# Shaping a nanobody against a bacterial DUF2267 protein

The target was a bacterial protein containing a DUF2267 domain. Its binding site combined several helical segments with two neighboring loops and presented a mixture of charged side chains, hydrophobic surface and exposed backbone. The binder was a nanobody (VHH) of 126 residues. All structures and effects on binding described here were computed, and none was tested experimentally.

Target sequence: MSATGLAVFDKTLQETNAWLKIVTHELEIEDRESAYTALKAALHALRDRIGPENCTHLGAQLPLLVRGAYYEGWHMAGTPTKERHLEGFVEHVRRQLPKGSTIDPERAARATFIALRQRLDPGEFNKLVKILPPELRQLWPTIPTSE

Starting nanobody sequence: QVQLQESGGGLVQPGGSLRLSCAASGFTFSHHAMYWVRQAPEKGLEWVSTISSGGALTYYKDSVKGRFTVSRDNAKNTLYLQMNSLKPEDAAQYYCAKLKGIYFFEEITDSALDYRGQGTQVTVSS

Modelled complex:
Amino acid sequence: MSATGLAVFDKTLQETNAWLKIVTHELEIEDRESAYTALKAALHALRDRIGPENCTHLGAQLPLLVRGAYYEGWHMAGTPTKERHLEGFVEHVRRQLPKGSTIDPERAARATFIALRQRLDPGEFNKLVKILPPELRQLWPTIPTSE
Amino acid sequence: QVQLQESGGGLVQPGGSLRLSCAASGFTFSHHAMYWVRQAPEKGLEWVSTISSGGALTYYKDSVKGRFTVSRDNAKNTLYLQMNSLKPEDAAQYYCAKLKGIYFFEEITDSALDYRGQGTQVTVSS
Repeated sequence: MSATGLAVFDKTLQETNAWLKIVTHELEIEDRESAYTALKAALHALRDRIGPENCTHLGAQLPLLVRGAYYEGWHMAGTPTKERHLEGFVEHVRRQLPKGSTIDPERAARATFIALRQRLDPGEFNKLVKILPPELRQLWPTIPTSE
Repeated sequence: QVQLQESGGGLVQPGGSLRLSCAASGFTFSHHAMYWVRQAPEKGLEWVSTISSGGALTYYKDSVKGRFTVSRDNAKNTLYLQMNSLKPEDAAQYYCAKLKGIYFFEEITDSALDYRGQGTQVTVSS
């Protein structure tokens, strides 16, 4: 329990912990620092790939702390990156991980995208997936059809 | 109850090709990076190749780059190593391997393996 005395801090901590819980579960790890590292690396690769306009739309839906991590170190010049194939995008995720990291970058991407599926508005999640080239969509969880 | 079973080894002439297979069971294959390692007589284990959990990233020991291709079929729980332009120095017992956790290393050193199969022998006549 934070009890920071400021509701917006308590809320973003709770929301961020919920995201990390999803990532730890999907990575099959207990280490929350590794989960945070995986989440941030995958969000950075996605941020850089979808271009500035889509980047800001996604950012608006993230919890405050997750949004801060998402924008950390962003060099907008040279975005969007041009990866169309799995290898290039997953290599981008790998480059965003710290040197010496033992996190599988492909699993980091998949775990993060499951977190996006669970935490974003379903309509916004669907729009995000459709921005990507077809091959990159393979990293994403199945998109629920309209029920 | 992790099981890894290598096959496809044999005797080839220099310049020949072999395709090794590794049948995996007892774990969620698609969640793990997989490795090929080899051991020549009276030598330690030598890392050969790494493939990420979904197959997107592959890495090779320098001496085999351009000659060997690692791949996986996650629907069949099978890891492959296509070995072309084989040389006498490639002769070894070849093993597929995984780590206990879902850890990923671009390459592994002699002490990193948690599981490996019994191996398959590759012999290159000189």

Residues were numbered sequentially along each chain, without an antibody numbering scheme. In the starting model, the nanobody's first binding loop, CDR1, met target Glu28 and Arg107. CDR2 hydrogen-bonded to target Asp104 and Glu106 and covered the helical surface around Val90, while CDR3 lay along the target loop containing Thr102. Each variant was made from the running best, initially the starting design, and compared with it.

## The CDR2 turn and the adjoining helix

Introducing G54E led to far looser predicted binding. Binder Gly54 had hydrogen-bonded through its backbone to target Glu106, whereas the variant could not be placed reliably on the target. Glycine occupies little space and permits backbone angles that other residues resist, so a side chain may have crowded or distorted this turn. A negative charge beside the target's glutamate could have added repulsion.

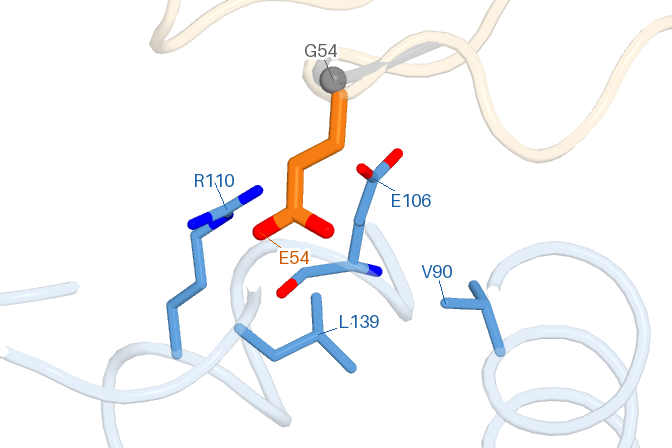
G54E is overlaid on the earlier pose near target Val90, Glu106, Arg110 and Leu139, with the old side chain in gray, the new one in orange and target residues in blue. The close-ups each come from a single predicted structure, whose polar contacts are dashed; the text goes by what most predictions agree on, which may be fewer bonds.

Incorporating L57H sharply reduced the modeled affinity. Binder Leu57 had rested against Val90, Glu91 and Arg94 on a target helix, and with histidine no dependable binding mode emerged. Leucine can cover both a valine and the aliphatic stems of charged residues, a role that a flat, polar ring probably filled poorly.

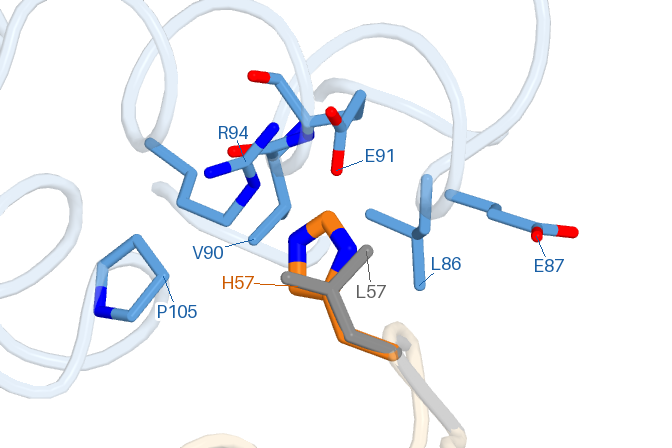
L57H is superimposed on the earlier pose beside target Val90, Glu91, Arg94 and Pro105.

With H31Y/L57I in place, the nanobody was expected to bind much worse. In CDR1, His31 had hydrogen-bonded to target Glu28 and leaned on Arg107, while binder Leu57 had covered the helix. The variant's placement was too uncertain to reveal new contacts. Either the longer tyrosine or the branching of isoleucine close to the backbone could have spoiled the fit.

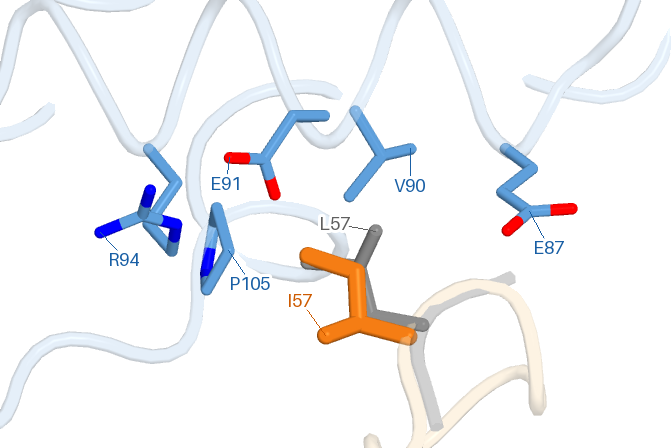
L57I is shown with target Glu87, Val90, Glu91, Arg94 and Pro105.

## CDR3 beside target Leu27 and Arg107

The predicted affinity of the Y59D/I102W variant sank far below that of the running best. Tyr59 in CDR2 had only grazed target Glu91 and Arg94, whereas Ile102 in CDR3 had sat against target Leu27 and Arg107. No convincing complex was obtained for the variant. Tryptophan may have been too bulky, or aspartate may have been repelled by target Glu91, but the two effects could not be separated.

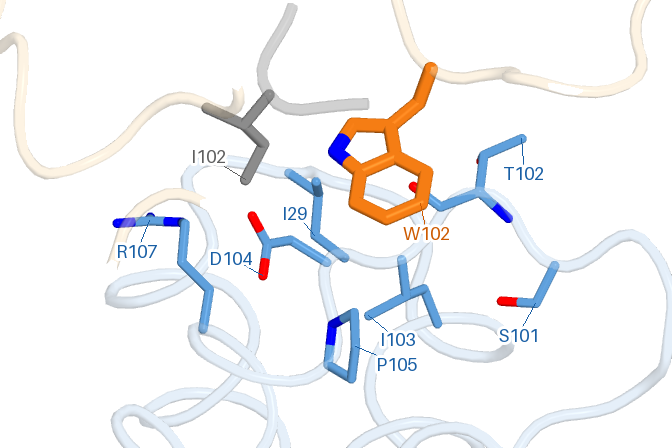
I102W is laid onto the earlier pose among target Ile29, Thr102, Asp104 and Arg107.

For the I102A/A112R variant, computed binding was stronger than that of the running best, and both substitutions were carried forward. Binder Ala102 still touched target Leu27 and Arg107, and its backbone now hydrogen-bonded to the backbones of target Leu27 and Asp104. Binder position 112 made no consistent contact as either alanine or arginine.

Elsewhere, binder His32 gained a hydrogen bond to target Glu28, and binder Tyr103 reached target Ile29. Binder Leu57 exchanged target Glu91 for Pro105, and binder Ser53 lost its packing against target Arg107. The smaller alanine plausibly let CDR3 settle closer, although a contribution from Arg112 could not be excluded.

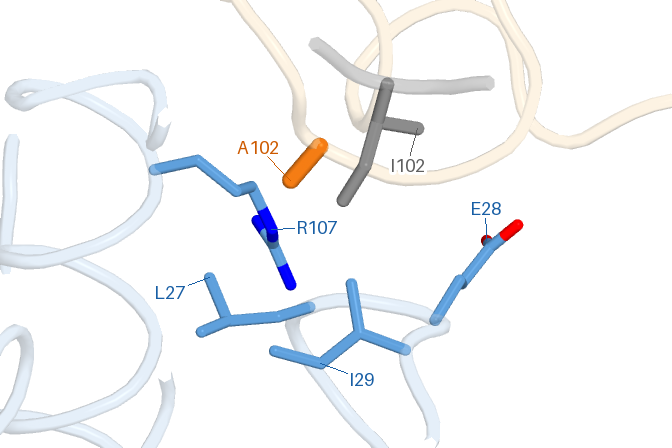
I102A is shown beside target Leu27, Glu28, Ile29 and Arg107.

## Around the target's acidic residues

The A33V/G54A variant was predicted to bind far more weakly than the new running best. Binder Ala33 had lightly brushed target Asp104, and the backbone of binder Gly54 had bonded to target Glu106. The variant found no reliable position on the target. This was consistent with even a methyl group being unwelcome at position 54, though the added bulk of Val33 might also have been responsible.

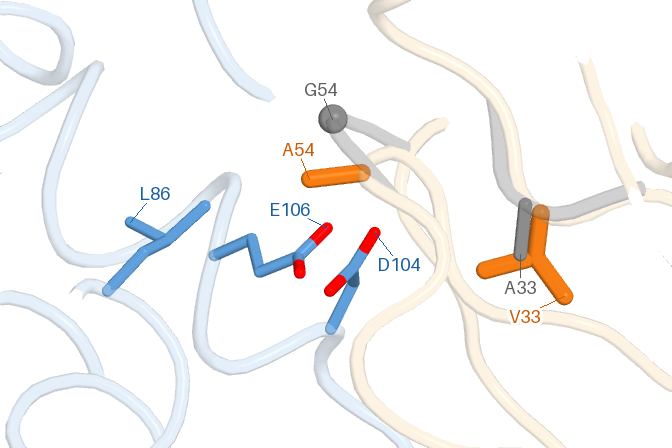
A33V/G54A is shown with target Leu86, Asp104 and Glu106.

When G54M/G55H was introduced, modeled binding became much looser. Both binder glycines had offered backbone hydrogen bonds to target Glu106, and their replacement left no well-defined complex. The pair appeared to form a compact cradle for the carboxylate, which large side chains could have deformed, although Gly55 was not tested separately.

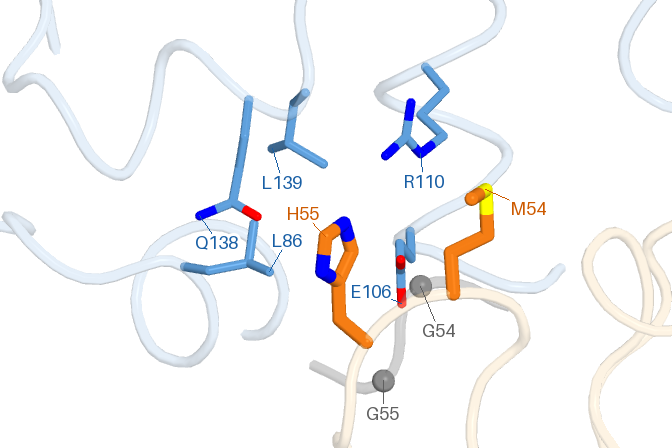
G54M/G55H is drawn near target Leu86, Glu106, Arg110, Gln138 and Leu139.

Incorporating H32R/F104D reduced the predicted affinity. Binder His32 had hydrogen-bonded to target Glu28, but arginine made only glancing contact with target Asp104. Binder Phe104 had paired its backbone with target Thr102 and lain over target Asp104 and Pro105, whereas its aspartate replacement merely skimmed target Lys99, Gly100 and Ser101.

The backbone bond from binder Ala102 to target Leu27 was among the other losses, and new contacts, including a hydrogen bond from binder Tyr59 to target Glu91, evidently did not compensate. Repulsion between the two aspartates may have displaced CDR3, but either substitution could have carried the cost.

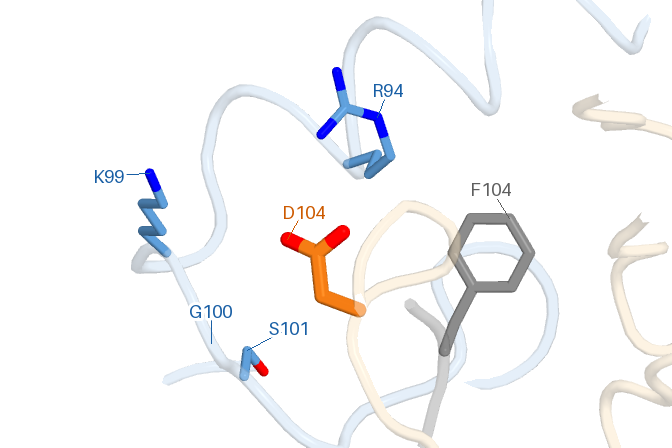
F104D is shown near target Arg94, Lys99, Gly100 and Ser101, with the old binder laid onto the new pose.

With H31D/S53D in place, the nanobody bound much worse in the prediction and had no trustworthy orientation. Binder His31 had hydrogen-bonded to and packed against target Glu28 and Arg107, while binder Ser53 had engaged target Asp104 through both backbone and side chain. Each substitution put a carboxylate where an acidic partner had been, making repulsion a likely explanation despite the nearby arginine.

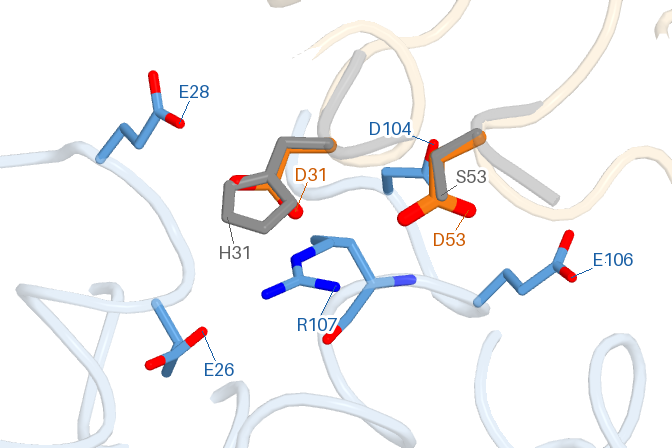
H31D/S53D is overlaid on the earlier pose with target Glu26, Glu28, Asp104, Glu106 and Arg107.

## The surfaces around target Val90 and Pro105

The computed affinity of the A56V/F104L variant rose far above that of the running best, and both substitutions were retained. Binder Ala56 had touched target Leu86 and Val90 and made a backbone hydrogen bond to Glu106. Valine lacked that bond but packed more broadly, against target Leu86, Glu87, Val90 and Glu106. Binder Leu104 preserved phenylalanine's backbone pairing with target Thr102 and its contacts with target Asp104 and Pro105. Fuller coverage of the helix, an easier fit for leucine, or both could have explained the gain.

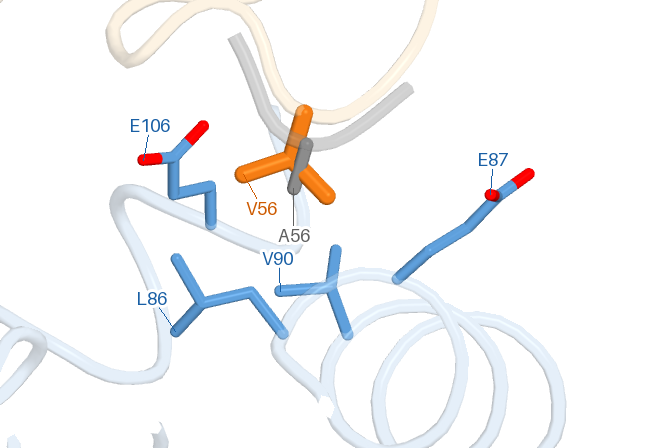
A56V is shown against target Leu86, Glu87, Val90 and Glu106.

For the H31D/L104S variant, predicted binding was far weaker than that of the running best. Binder His31 had engaged target Glu28 and Arg107, and binder Leu104 had covered target Asp104 and Pro105, but the variant yielded no credible complex. Serine could in principle keep the backbone bond to target Thr102, yet it offered little nonpolar surface. Aspartate again risked repelling Glu28, leaving the cause unresolved.

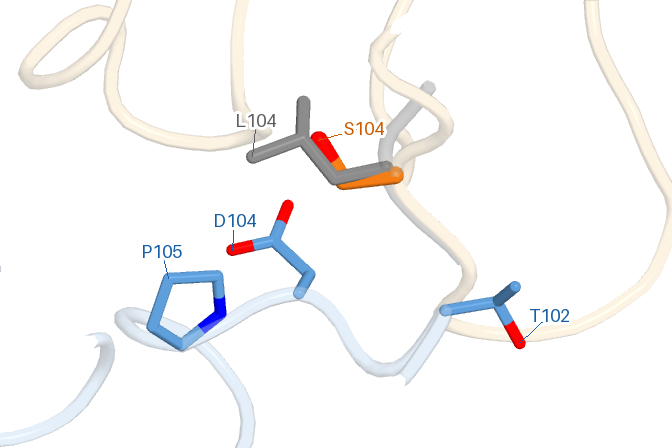
L104S is shown beside target Thr102, Asp104 and Pro105.

The L104F/F105Y variant was modeled as binding much more weakly than the running best. Locally, little changed: binder Phe104 kept leucine's contacts, and binder Tyr105 rested on target Thr102 as Phe105 had. In CDR2, however, Ser52 lost its hydrogen bond to target Glu106, and Val56 lost its packing against the same residue. A change in CDR3 may thus have been transmitted across the interface, though the contacts did not readily explain so large a decline.

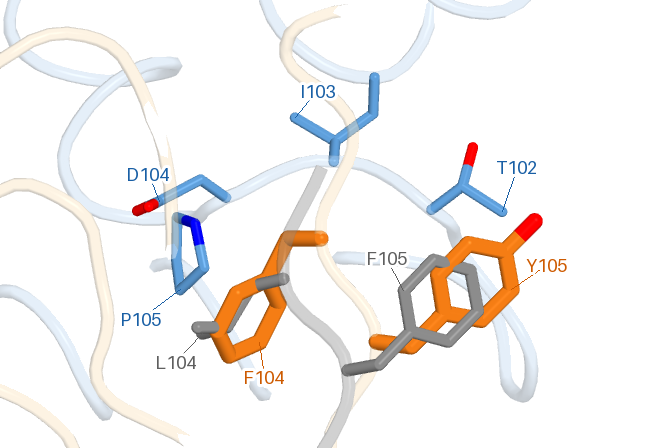
L104F/F105Y is drawn along target Thr102, Ile103, Asp104 and Pro105.

## Along the target segment from Thr102 to Glu106

Introducing S52N gave tighter predicted binding, and this variant became the running best. Binder Ser52 had hydrogen-bonded only to target Glu106. Asparagine bonded to both Asp104 and Glu106 of the target and also packed against Asp104. Its longer amide side chain apparently bridged these acidic residues well enough to outweigh the loss of binder Val56's contacts with target Leu86 and Glu106.

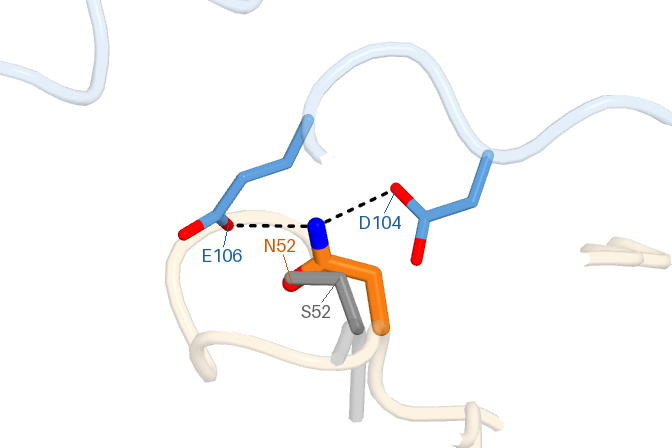
S52N is shown with target Asp104 and Glu106.

Incorporating N52S/F105L greatly reduced the expected affinity. The restored binder Ser52 bonded only to target Glu106, and binder Leu105 scarcely reached target Gly100 and Thr102, whereas phenylalanine had rested on the threonine. The nanobody also shifted, recovering some Val56 packing but losing, among other contacts, the backbone bond from its Ala102 to target Leu27. Undoing the favorable asparagine probably explained part of the decline, and removing the aromatic ring may have deepened it.

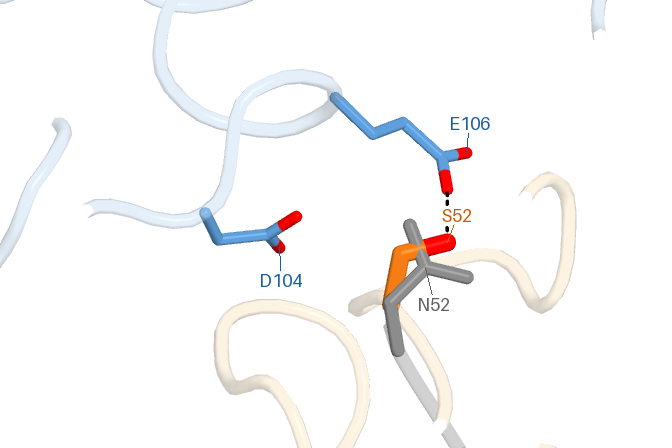
N52S is shown beside target Asp104 and Glu106.

With Y103H in place, the nanobody was predicted to bind about as well as before, and the running best was kept. Binder Tyr103 had lain against target Ile29, Thr102 and Ile103. Histidine gave up Ile103 but kept the other partners and added a hydrogen bond to Thr102, while binder Val56 regained target Leu86. These gains and losses appeared to balance.

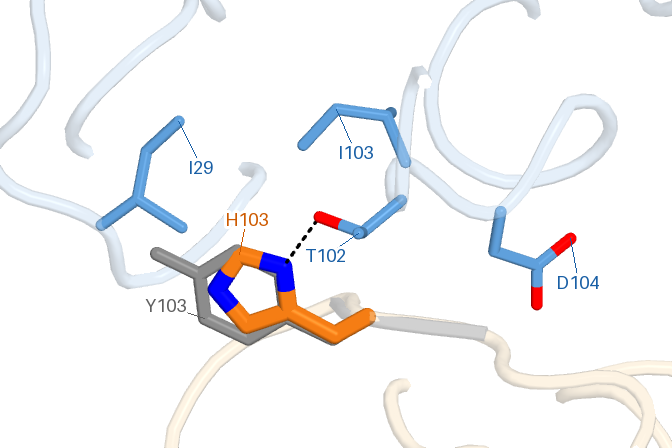
Y103H is shown among target Ile29, Thr102, Ile103 and Asp104.

## The interface as a whole

The best design overall carried S52N/A56V/I102A/F104L/A112R. Its interface was modeled with confidence, and its predicted binding was far better than that of the starting nanobody.

Final nanobody sequence: QVQLQESGGGLVQPGGSLRLSCAASGFTFSHHAMYWVRQAPEKGLEWVSTINSGGVLTYYKDSVKGRFTVSRDNAKNTLYLQMNSLKPEDAAQYYCAKLKGAYLFEEITDSRLDYRGQGTQVTVSS

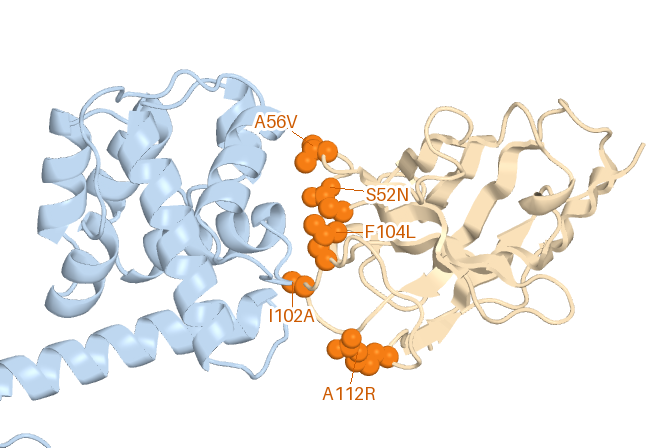
The whole final complex is shown with the target in pale blue, the binder in pale orange and the side chains that differ from the start as orange spheres.

The predictions favored a compact CDR2 that met target Asp104 and Glu106 with neutral hydrogen-bond donors: asparagine at binder position 52, serine at 53 and the backbone of a turn built from Gly54 and Gly55. Beside these, the aliphatic Val56 and Leu57 covered the surface around target Val90. In CDR1, His31 linked target Glu28 and Arg107.

In CDR3, the favored arrangement paired backbone with backbone, joining a small Ala102 to target Leu27 and Asp104, and a hydrophobic Leu104 to target Thr102. Rings completed the packing, with tyrosine or histidine at binder position 103 and phenylalanine at 105. Arg112 was carried along without an evident interface role.

The predictions disfavored acidic side chains facing the target's carboxylates, replacement of the CDR2 glycines or Leu57, a bulky residue at binder position 102, a small polar one at 104 and replacement of Phe105. Only binder positions 52, 54, 57 and 103 were changed alone, so the other preferences rested on paired substitutions and remained more tentative.